Sequential changes to a nanobody against a bacterial rubrerythrin diiron-binding domain

The target was the rubrerythrin diiron-binding domain-containing protein from a Spirochaetota bacterium.
Target sequence: MSKPFRKILVKLILEKAIMFEENSYRFYESALSMTASGDAADLLNKLLAAELRHRLKLEEIQNTGELETKTAYISGRDKPDQDEELDMISRGWPVLNPRSSREEILEVALAREKSACSFYNNLYEKSRIKIAEELFGMLAREESEHVIWISEVINGITR
Starting nanobody, the first parent sequence: QVQLQESGGGLVQAGGSLRLSCAVSGIKLSKYIMYWYRQAPGKQRELVAIIFNRHHPYYADSAKGRFTISRDNTKNTVYLQMDNLKPEDTAVYYCNADDVLGDYWGQGTQVTVSS

Predicted starting complex, target first:
């Protein structure tokens, strides 16, 4: 049986995750508009599509209430720093401008995806119910693949 | 206070092996995704390996088949076993723990591979 506070916390987590995925989508959309065709543009297109898919999946789960009922429970006993961690993911990143270099764009992308990995892994570690473990575990794995993709493109341009 | 300390670097002949360690204090290793990076002189830092909580370890192409990342949560330590070393592996190696509130890095350990 869940308390109102704990249901509110799960709802807040989903809202912030959705906001993060929306902000990432906008970041990649902007980055792509500044990037000539080639491997970086191909990468940014893949990342853009992936962030949209993540947002839609999270919105699906939010709308069904599946995590807020008998299935998902993220402990509210964790310290306030966990909520601050989520807040930092949603607000702390440099805004690109028309003069951002390809290298600057890729480094910001890498930092964002590393933070996403940490965020979803932390949610995975706190999950006590199989459905939440599956959702956040899947998201953590996919963000890990994004870190790999970006790192490979960065490595291909350095000597 | 969070501290990461790399050790195990040194001078080794091509074809040799080294085992790097990253001793972690101030955080529980089991809660973090852990990374090894390296930076050769005049080059950008590159990712070498990642150990995830829910995914197979990742290795950059330059490391696949030769390097093995592992962790010991009891000792709060991450390892990088490096076999069949090549001069191109010469770099400062860094371990990294990623947290939204802090991006924690060690000081690095020098690996030098002579031909």
């Amino acid at each position: 049986m869940s308390k109102p506070f704990r249901k509110i916390l799960v709802k807040l987590i989903l809202e912030k995750a959705i906001m993060f995925e929306e902000n990432s989508y906008r970041f990649y959309e902007s980055a792509l508009s500044m990037t000539a065709s080639g491997d970086a543009a191909d990468l940014l297109n893949k990342l853009l599509a992936a962030e949209l898919r993540h947002r839609l999946k999270l919105e699906e789960i939010q709308n069904t209430g599946e995590l807020e009922t008998k299935t998902a429970y993220i402990s509210g006993r964790d310290k306030p720093d966990q909520d601050e961690e989520l807040d930092m993911i949603s607000r702390g990143w440099p805004v690109l401008n028309p003069r951002s270099s390809r290298e600057e764009i890729l480094e910001v992308a890498l930092a964002r995806e590393k933070s996403a990995c940490s965020f979803y892994n932390n949610l995975y570690e706190k999950s006590r119910i199989k459905i939440a473990e599956e959702l956040f575990g899947m998201l953590a794995r996919e963000e890990s693949e994004h870190v790999i993709w970006i790192s490979e493109v960065i490595n291909g341009i350095t000597r | 206070q969070v501290q990461l300390q790399e050790s195990g670097g040194g001078l080794v002949q091509a074809g040799g092996s080294l085992r790097l360690s990253c001793a972690v204090s101030g955080i529980k290793l089991s809660k973090y995704i852990m990374y090894w990076y390296r930076q050769a002189p005049g080059k950008q830092r590159e990712l070498v390996a990642i150990i995830f909580n829910r995914h197979h370890p990742y290795y950059a192409d330059s490391a696949k088949g030769r390097f093995t990342i592992s962790r010991d949560n009891t000792k709060n330590t991450v390892y990088l076993q490096m076999d069949n070393l090549k001069p191109e592996d010469t770099a400062v190696y860094y371990c990294n723990a990623d947290d939204v509130l802090g991006d924690y890095w060690g000081q690095g350990t020098q690996v030098t591979v002579s031909s």
Every structure and every change in binding described here was computed by a model; none was measured at the bench. Numbering is sequential along each chain.

Trial 1 combined Ile50 to His in CDR2 with Asp98 to Pro in CDR3. In the parent sequence, Ile50 made only slight contact with target Val147, and Asp98 lay against target Lys114. The double mutant was predicted to destabilize the complex, and the parent sequence was kept. Neither new residue could be placed reliably. Proline carries no charge, so the loss of an acid beside Lys114 may have contributed.

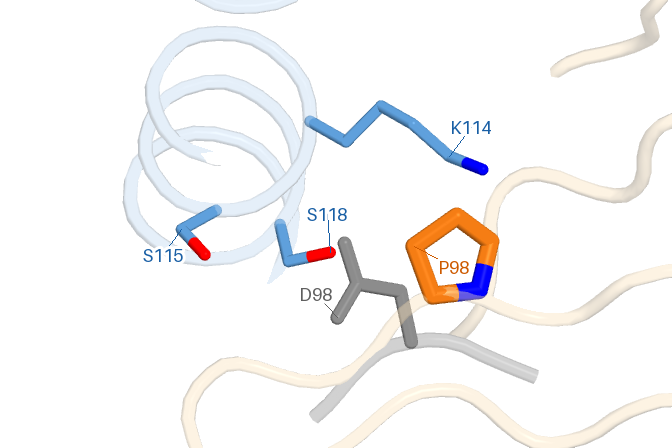
Asp98 to Pro in the binder (old side chain gray, new one orange), with target Lys114, Ser115 and Ser118 in blue. Throughout, dashed lines are the polar contacts of just the one model drawn; the text follows the consensus of the predictions, so the two can differ.

Trial 2 changed two CDR3 residues, Asn96 to Tyr and Asp99 to His. Asn96 had a marginal contact with target Lys114, while Asp99 had no lasting contact with the target. The pair was less likely to bind, by the model, and was not carried forward. The model gave no dependable placement for either new side chain, so the contacts do not explain the result.

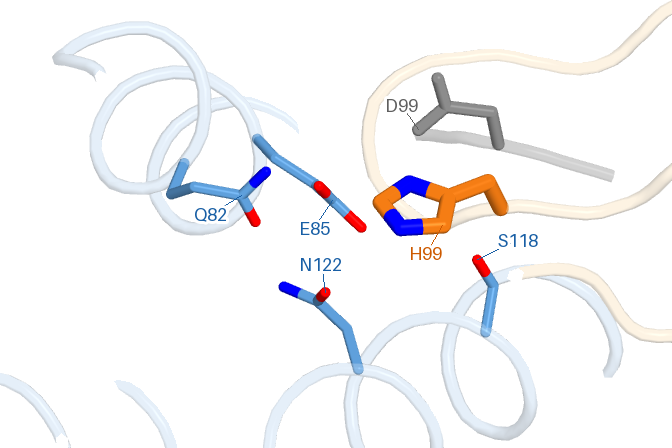
Asp99 to His in the binder, laid onto the parent's pose, with target Gln82, Glu85, Ser118 and Asn122.

Trial 3 paired Tyr32 to Met in CDR1 with Tyr58 to Asp in CDR2. Tyr32 had no lasting contact with the target, and Tyr58 rested on target Ile148. This variant was predicted to stabilize the complex by a large margin, and both mutations entered the parent sequence. Asp58 kept its contact with Ile148 and added a hydrogen bond to target Ser144; Met32 still touched nothing consistently. The whole pose also shifted. Binder Leu47 and Ile50 now packed against Ile148 and Glu46 against target Asn155, while Asn53 lost its contact with target Asn121. The gain may therefore owe as much to the new pose as to either side chain.

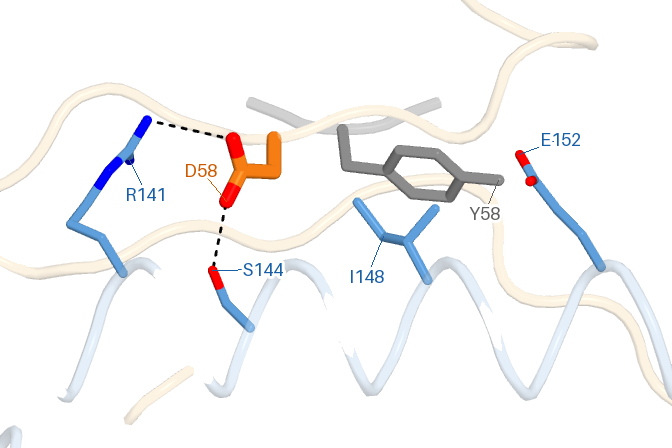
Tyr58 to Asp in the binder, with target Arg141, Ser144, Ile148 and Glu152.

Trial 4 changed CDR3 through Asn96 to Tyr and Val100 to Trp. In the new pose, Asn96 hydrogen-bonded to target Lys114, and Val100 packed against target Ile89 and Ser118. The double mutant was far less likely to bind, by the model, and the parent sequence stood. Neither aromatic residue had a trustworthy position. Tryptophan is much larger than valine, so crowding is a possible cause.

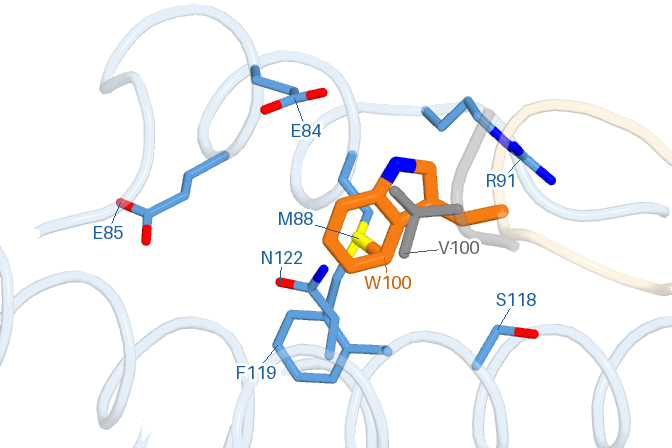
Val100 to Trp in the binder, with target Glu84, Glu85, Met88, Arg91, Ser118, Phe119 and Asn122.

Trial 5 altered CDR1 with Ile33 to Ser and Tyr35 to His. Ile33 packed against target Cys117 and Asn121, and Tyr35 against target Lys114. Together the mutations were predicted to destabilize the complex strongly, so neither was retained. The new contacts could not be resolved. Serine is smaller and more polar than isoleucine, which probably left less nonpolar surface for the target, though the contribution of His35 cannot be separated.

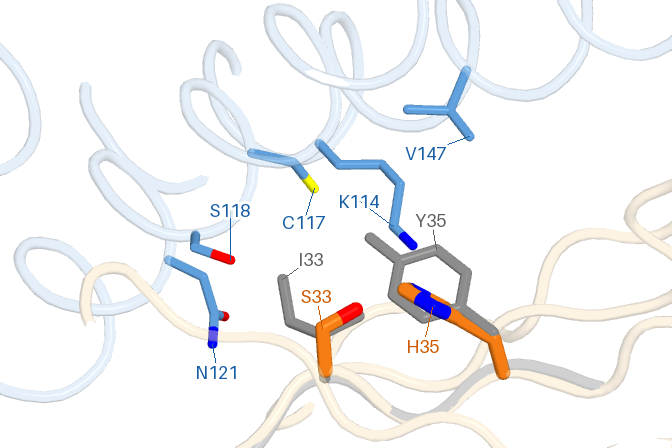
Ile33 to Ser and Tyr35 to His in the binder, laid onto the parent's pose, with target Lys114, Cys117, Ser118, Asn121 and Val147.

Trial 6 joined Phe52 to Tyr in CDR2 with Asp99 to Val in CDR3. Phe52 packed against target Cys117 and Ser144; Asp99 only grazed target Ser118. By the model, this variant was much less likely to bind, and the parent sequence was unchanged. Its new contacts were too uncertain to read. Tyrosine keeps the aromatic ring but adds a polar hydroxyl, which may have been unwelcome where Phe52 sat.

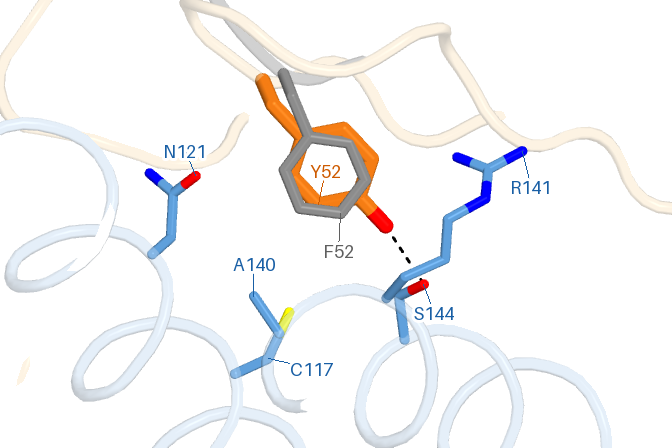
Phe52 to Tyr in the binder, with target Cys117, Asn121, Ala140, Arg141 and Ser144.

Trial 7 tested Asp58 to Arg in CDR2 and Leu101 to Met in CDR3. Asp58 hydrogen-bonded to target Ser144 and packed against Ile148, whereas Leu101 had no stable contact. The predicted stability of the complex was essentially unchanged, and the parent sequence kept Asp58 and Leu101. Arg58 retained both of the aspartate's contacts, formed a salt bridge with target Glu145 and lay near the like-charged Arg141. That attraction and repulsion may have roughly offset each other. Met101 also lacked a stable contact.

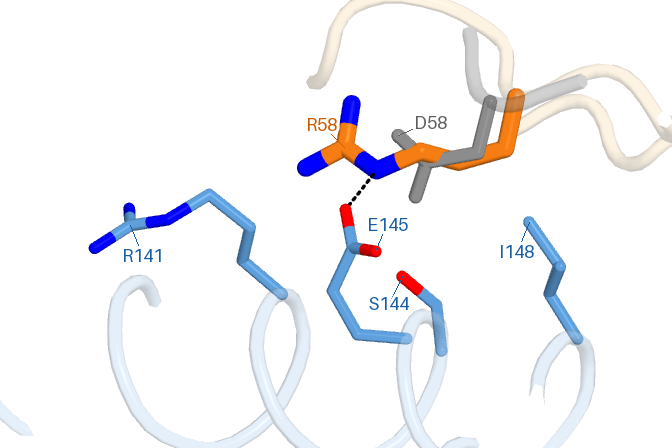
Asp58 to Arg in the binder, with target Arg141, Ser144, Glu145 and Ile148.

Trial 8 replaced neighboring CDR2 residues, His55 to Gly and His56 to Arg. His55 packed against target Tyr124 and Gly137 and hydrogen-bonded to the backbone of Gly137; His56 lightly touched target Arg141. The variant was predicted to destabilize the complex by a wide margin and was set aside. Gly55 held no steady contact, and Arg56 packed against Arg141 despite their like charges. Phe52 gained contact with target Ala140, Asn53 gained a hydrogen bond to Asn121, and Arg54 exchanged its bond to the Tyr124 backbone for another to that residue. The likely cost was the missing side chain at position 55, the added repulsion at 56, or both.

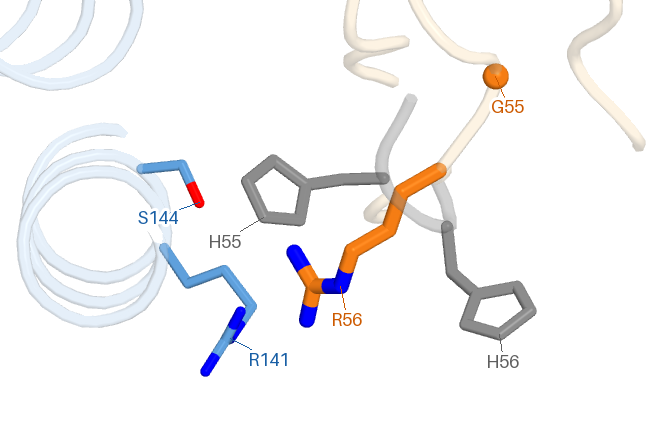
His55 to Gly and His56 to Arg in the binder, with the old binder laid onto the new pose and target Arg141 and Ser144 shown.

Trial 9 brought in two serines, Tyr35 to Ser in CDR1 and His56 to Ser in CDR2. Tyr35 packed against target Lys114, and His56 had its light contact with Arg141. This pair was far less likely to bind, by the model, leaving the parent sequence in place. No reliable contacts emerged for either serine. Serine is too small to replace the broad surface of Tyr35, a plausible reason for at least part of the drop.

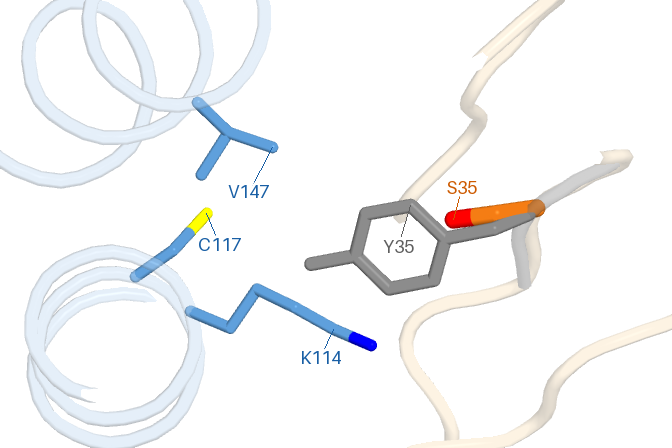
Tyr35 to Ser in the binder, laid onto the parent's pose, with target Lys114, Cys117 and Val147.

Trial 10 combined Asn53 to Asp in CDR2 with Asp99 to Asn in CDR3. Asn53 packed against and hydrogen-bonded to target Glu125; Asp99 only brushed Ser118. The complex was predicted to be strongly destabilized, and the mutations were not carried forward. Asp53 moved its packing and hydrogen bond to Tyr124, while Asn99 still only brushed Ser118. Arg54 lost its packing on Tyr124 and Glu125 and its bond to the Tyr124 backbone, although Phe52 gained contact with Ala140 and Arg141. Repulsion between Asp53 and the acidic Glu125 is a likely contributor.

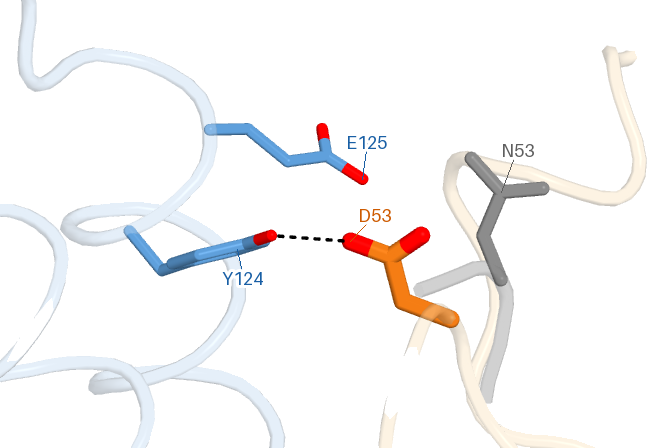
Asn53 to Asp in the binder, with target Tyr124 and Glu125.

Trial 11 paired Tyr35 to Leu in CDR1 with Arg54 to Lys in CDR2. Tyr35 packed against target Lys114. Arg54 formed salt bridges with target Glu125 and Glu133, packed against Tyr124 and Glu125, and hydrogen-bonded to the Tyr124 backbone. By the model, the double mutant was much less likely to bind, and the parent sequence remained. The new contacts were not dependable. Lysine preserves the positive charge, so charge alone may not satisfy position 54, but the loss of Tyr35 could equally be responsible.

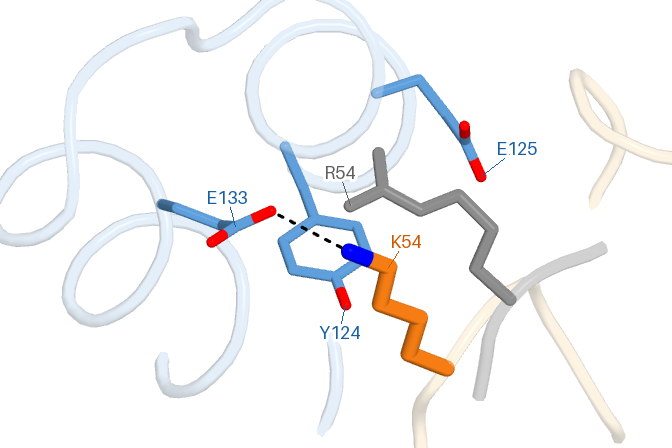
Arg54 to Lys in the binder, with target Tyr124, Glu125 and Glu133.

Trial 12 placed Phe52 to Tyr in CDR2 alongside Asp103 to Gln in CDR3. Phe52 packed against target Cys117 and Ser144, and Asp103 formed a salt bridge with target Lys114. The pair was predicted to destabilize the complex severely and was dropped. Neither replacement settled into a clear position. Glutamine is uncharged and cannot form that salt bridge, which may have added to any cost of the tyrosine hydroxyl.

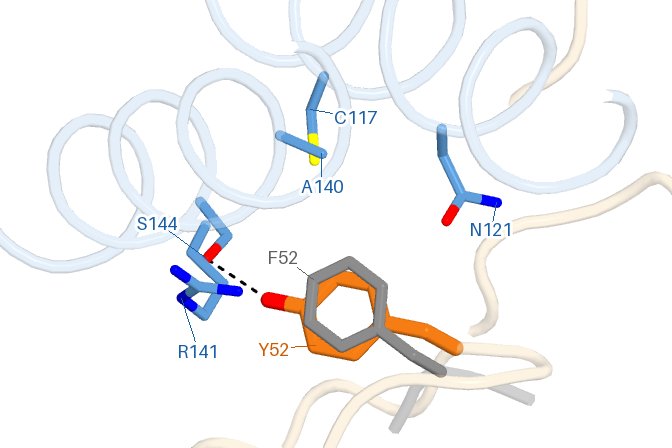
Phe52 to Tyr in the binder, with target Cys117, Asn121, Ala140, Arg141 and Ser144.

Trial 13 joined His55 to Val in CDR2 with Val100 to Asn in CDR3. His55 packed against Tyr124 and Gly137 and bonded to the Gly137 backbone; Val100 packed against Ile89 and Ser118. The variant was more likely to bind, by the model, so Val55 and Asn100 joined the parent sequence. Val55 packed against Tyr124 and Arg141, and Phe52 gained contact with Ala140. Asn100 had only faint contacts with target Met88, Arg91, Ser115 and Ser118. Glu46 lost its contact with Asn155, and Arg54 its bond to the Tyr124 backbone. With contacts both won and lost, the cause of the gain is unclear.

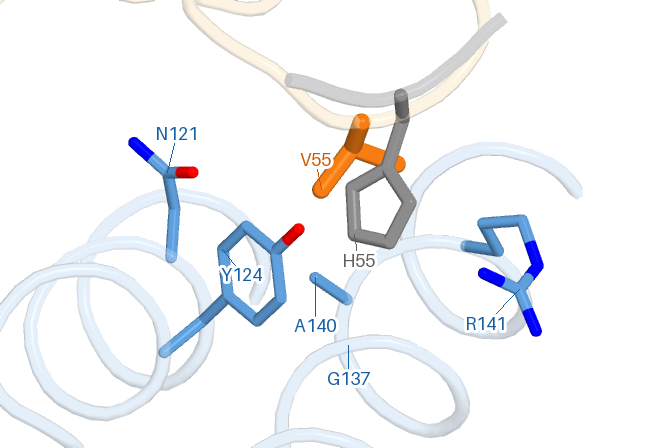
His55 to Val in the binder, with target Asn121, Tyr124, Gly137, Ala140 and Arg141.

Trial 14 changed adjacent CDR3 residues, Asp98 to Phe and Asp99 to Met. Asp98 packed against and formed a salt bridge with target Lys114, while Asp99 barely reached Ser118. Together they were predicted to stabilize the complex, and both were adopted into the parent sequence. Phe98 packed against target Ala111, Lys114 and Ser115, and Asp103 regained a salt bridge with Lys114. Met99 had no lasting contact. The larger nonpolar surface of Phe98 probably helped, with Asp103 supplying the negative charge.

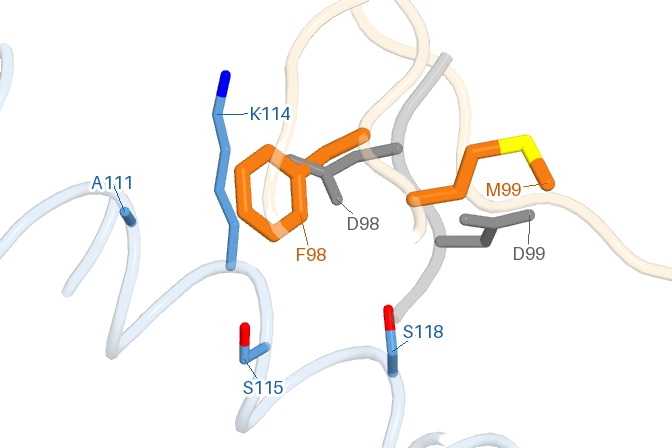
Asp98 to Phe and Asp99 to Met in the binder, with target Ala111, Lys114, Ser115 and Ser118.

Trial 15 tested Ile33 to Gln in CDR1 and Tyr59 to Asp in CDR2. Ile33 packed against Cys117, Ser118 and Asn121; Tyr59 made slight contact with Ile148. This variant was far less likely to bind, by the model, and the parent sequence was retained. Gln33 kept only Cys117, whereas Asp59 gained packing and a salt bridge with Arg141. Elsewhere, Phe52 lost Cys117, Val55 lost Tyr124, and Arg54 lost its salt bridge with Glu125 but bonded to the Tyr124 backbone; His56 gained packing on Arg141. Glutamine's polar side chain probably suited the site of Ile33 poorly.

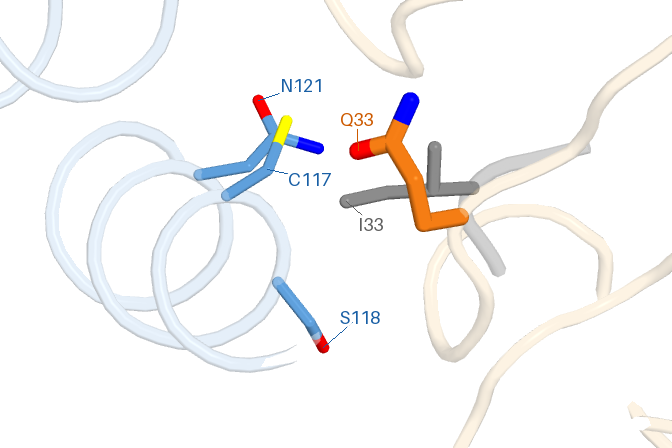
Ile33 to Gln in the binder, with target Cys117, Ser118 and Asn121.

Trial 16 combined Arg54 to Asn in CDR2 with Asn100 to Met in CDR3. Arg54 packed against Tyr124 and Glu125 and formed salt bridges with Glu125 and Glu133; Asn100 lightly touched Met88. The complex was predicted to be greatly destabilized, and neither mutation was kept. Asn54 retained only its packing on Tyr124. Met100 packed against target Glu85, Met88, Ile89, Trp93 and Ser115, yet salt bridges from Asp58 to Arg141 and from Asp103 to Lys114 disappeared. Asparagine has no charge to offer the two glutamates, a likely part of the loss.

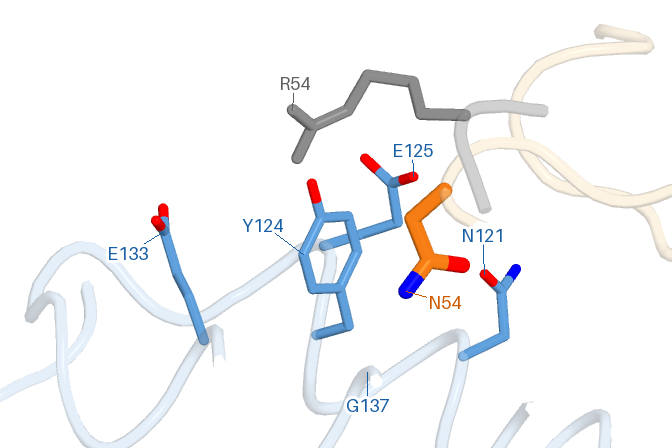
Arg54 to Asn in the binder, with target Asn121, Tyr124, Glu125, Glu133 and Gly137.

The best design was therefore the parent sequence left by trial 14, carrying Met32, Val55, Asp58, Phe98, Met99 and Asn100. It was much more likely to bind than the starting nanobody, by the model, which was also confident in its interface.
Final design: QVQLQESGGGLVQAGGSLRLSCAVSGIKLSKMIMYWYRQAPGKQRELVAIIFNRVHPDYADSAKGRFTISRDNTKNTVYLQMDNLKPEDTAVYYCNAFMNLGDYWGQGTQVTVSS

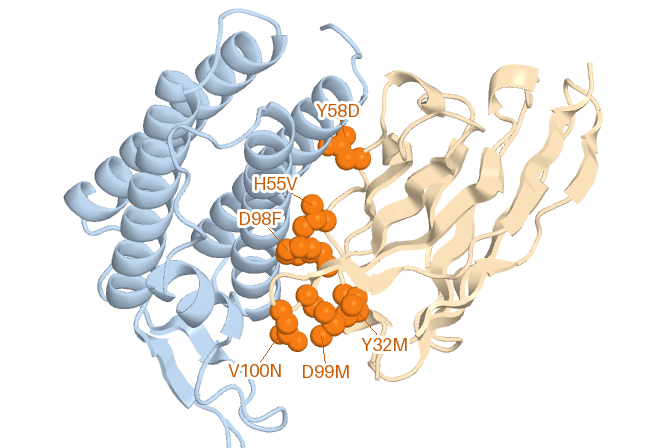
The whole final complex, with the target pale blue, the binder pale orange and the side chains that differ from the start shown as orange spheres.

The predictions favored a binder that set nonpolar side chains against the target's helices and matched charges around them. At position 33, isoleucine packed against Cys117, Ser118 and Asn121, and both polar replacements fell within strongly destabilized pairs. Tyr35 covered Lys114; histidine, serine and leucine there all accompanied large predicted losses, always with a second mutation. Phe52 packed against Cys117, Asn121, Ala140 and Ser144, and tyrosine failed to improve it in two different pairings. In the final model, Leu47 and Ile50 added nonpolar contact with Val147 and Ile148.

Charge and polarity mattered at the edges. Arg54 faced Glu125 and Glu133, and neither lysine nor asparagine appeared in a favorable pair. Asn53, beside Glu125, was best left neutral. Asp58 met Arg141 and Ser144, although arginine was predicted to serve about as well. Asp103 paired with Lys114, which also accepted the broad surface of Phe98 and a hydrogen bond from Asn96. Position 55 favored a side chain with some bulk, such as valine, over glycine. Position 100 remained unsettled: asparagine came with a gain, while tryptophan and methionine came with large losses. The predictions thus advised against polar groups at positions 33 and 52, a lost positive charge at 54 and an added acid at 53. Because every trial changed two residues, these remain inferences about single positions, not isolated effects.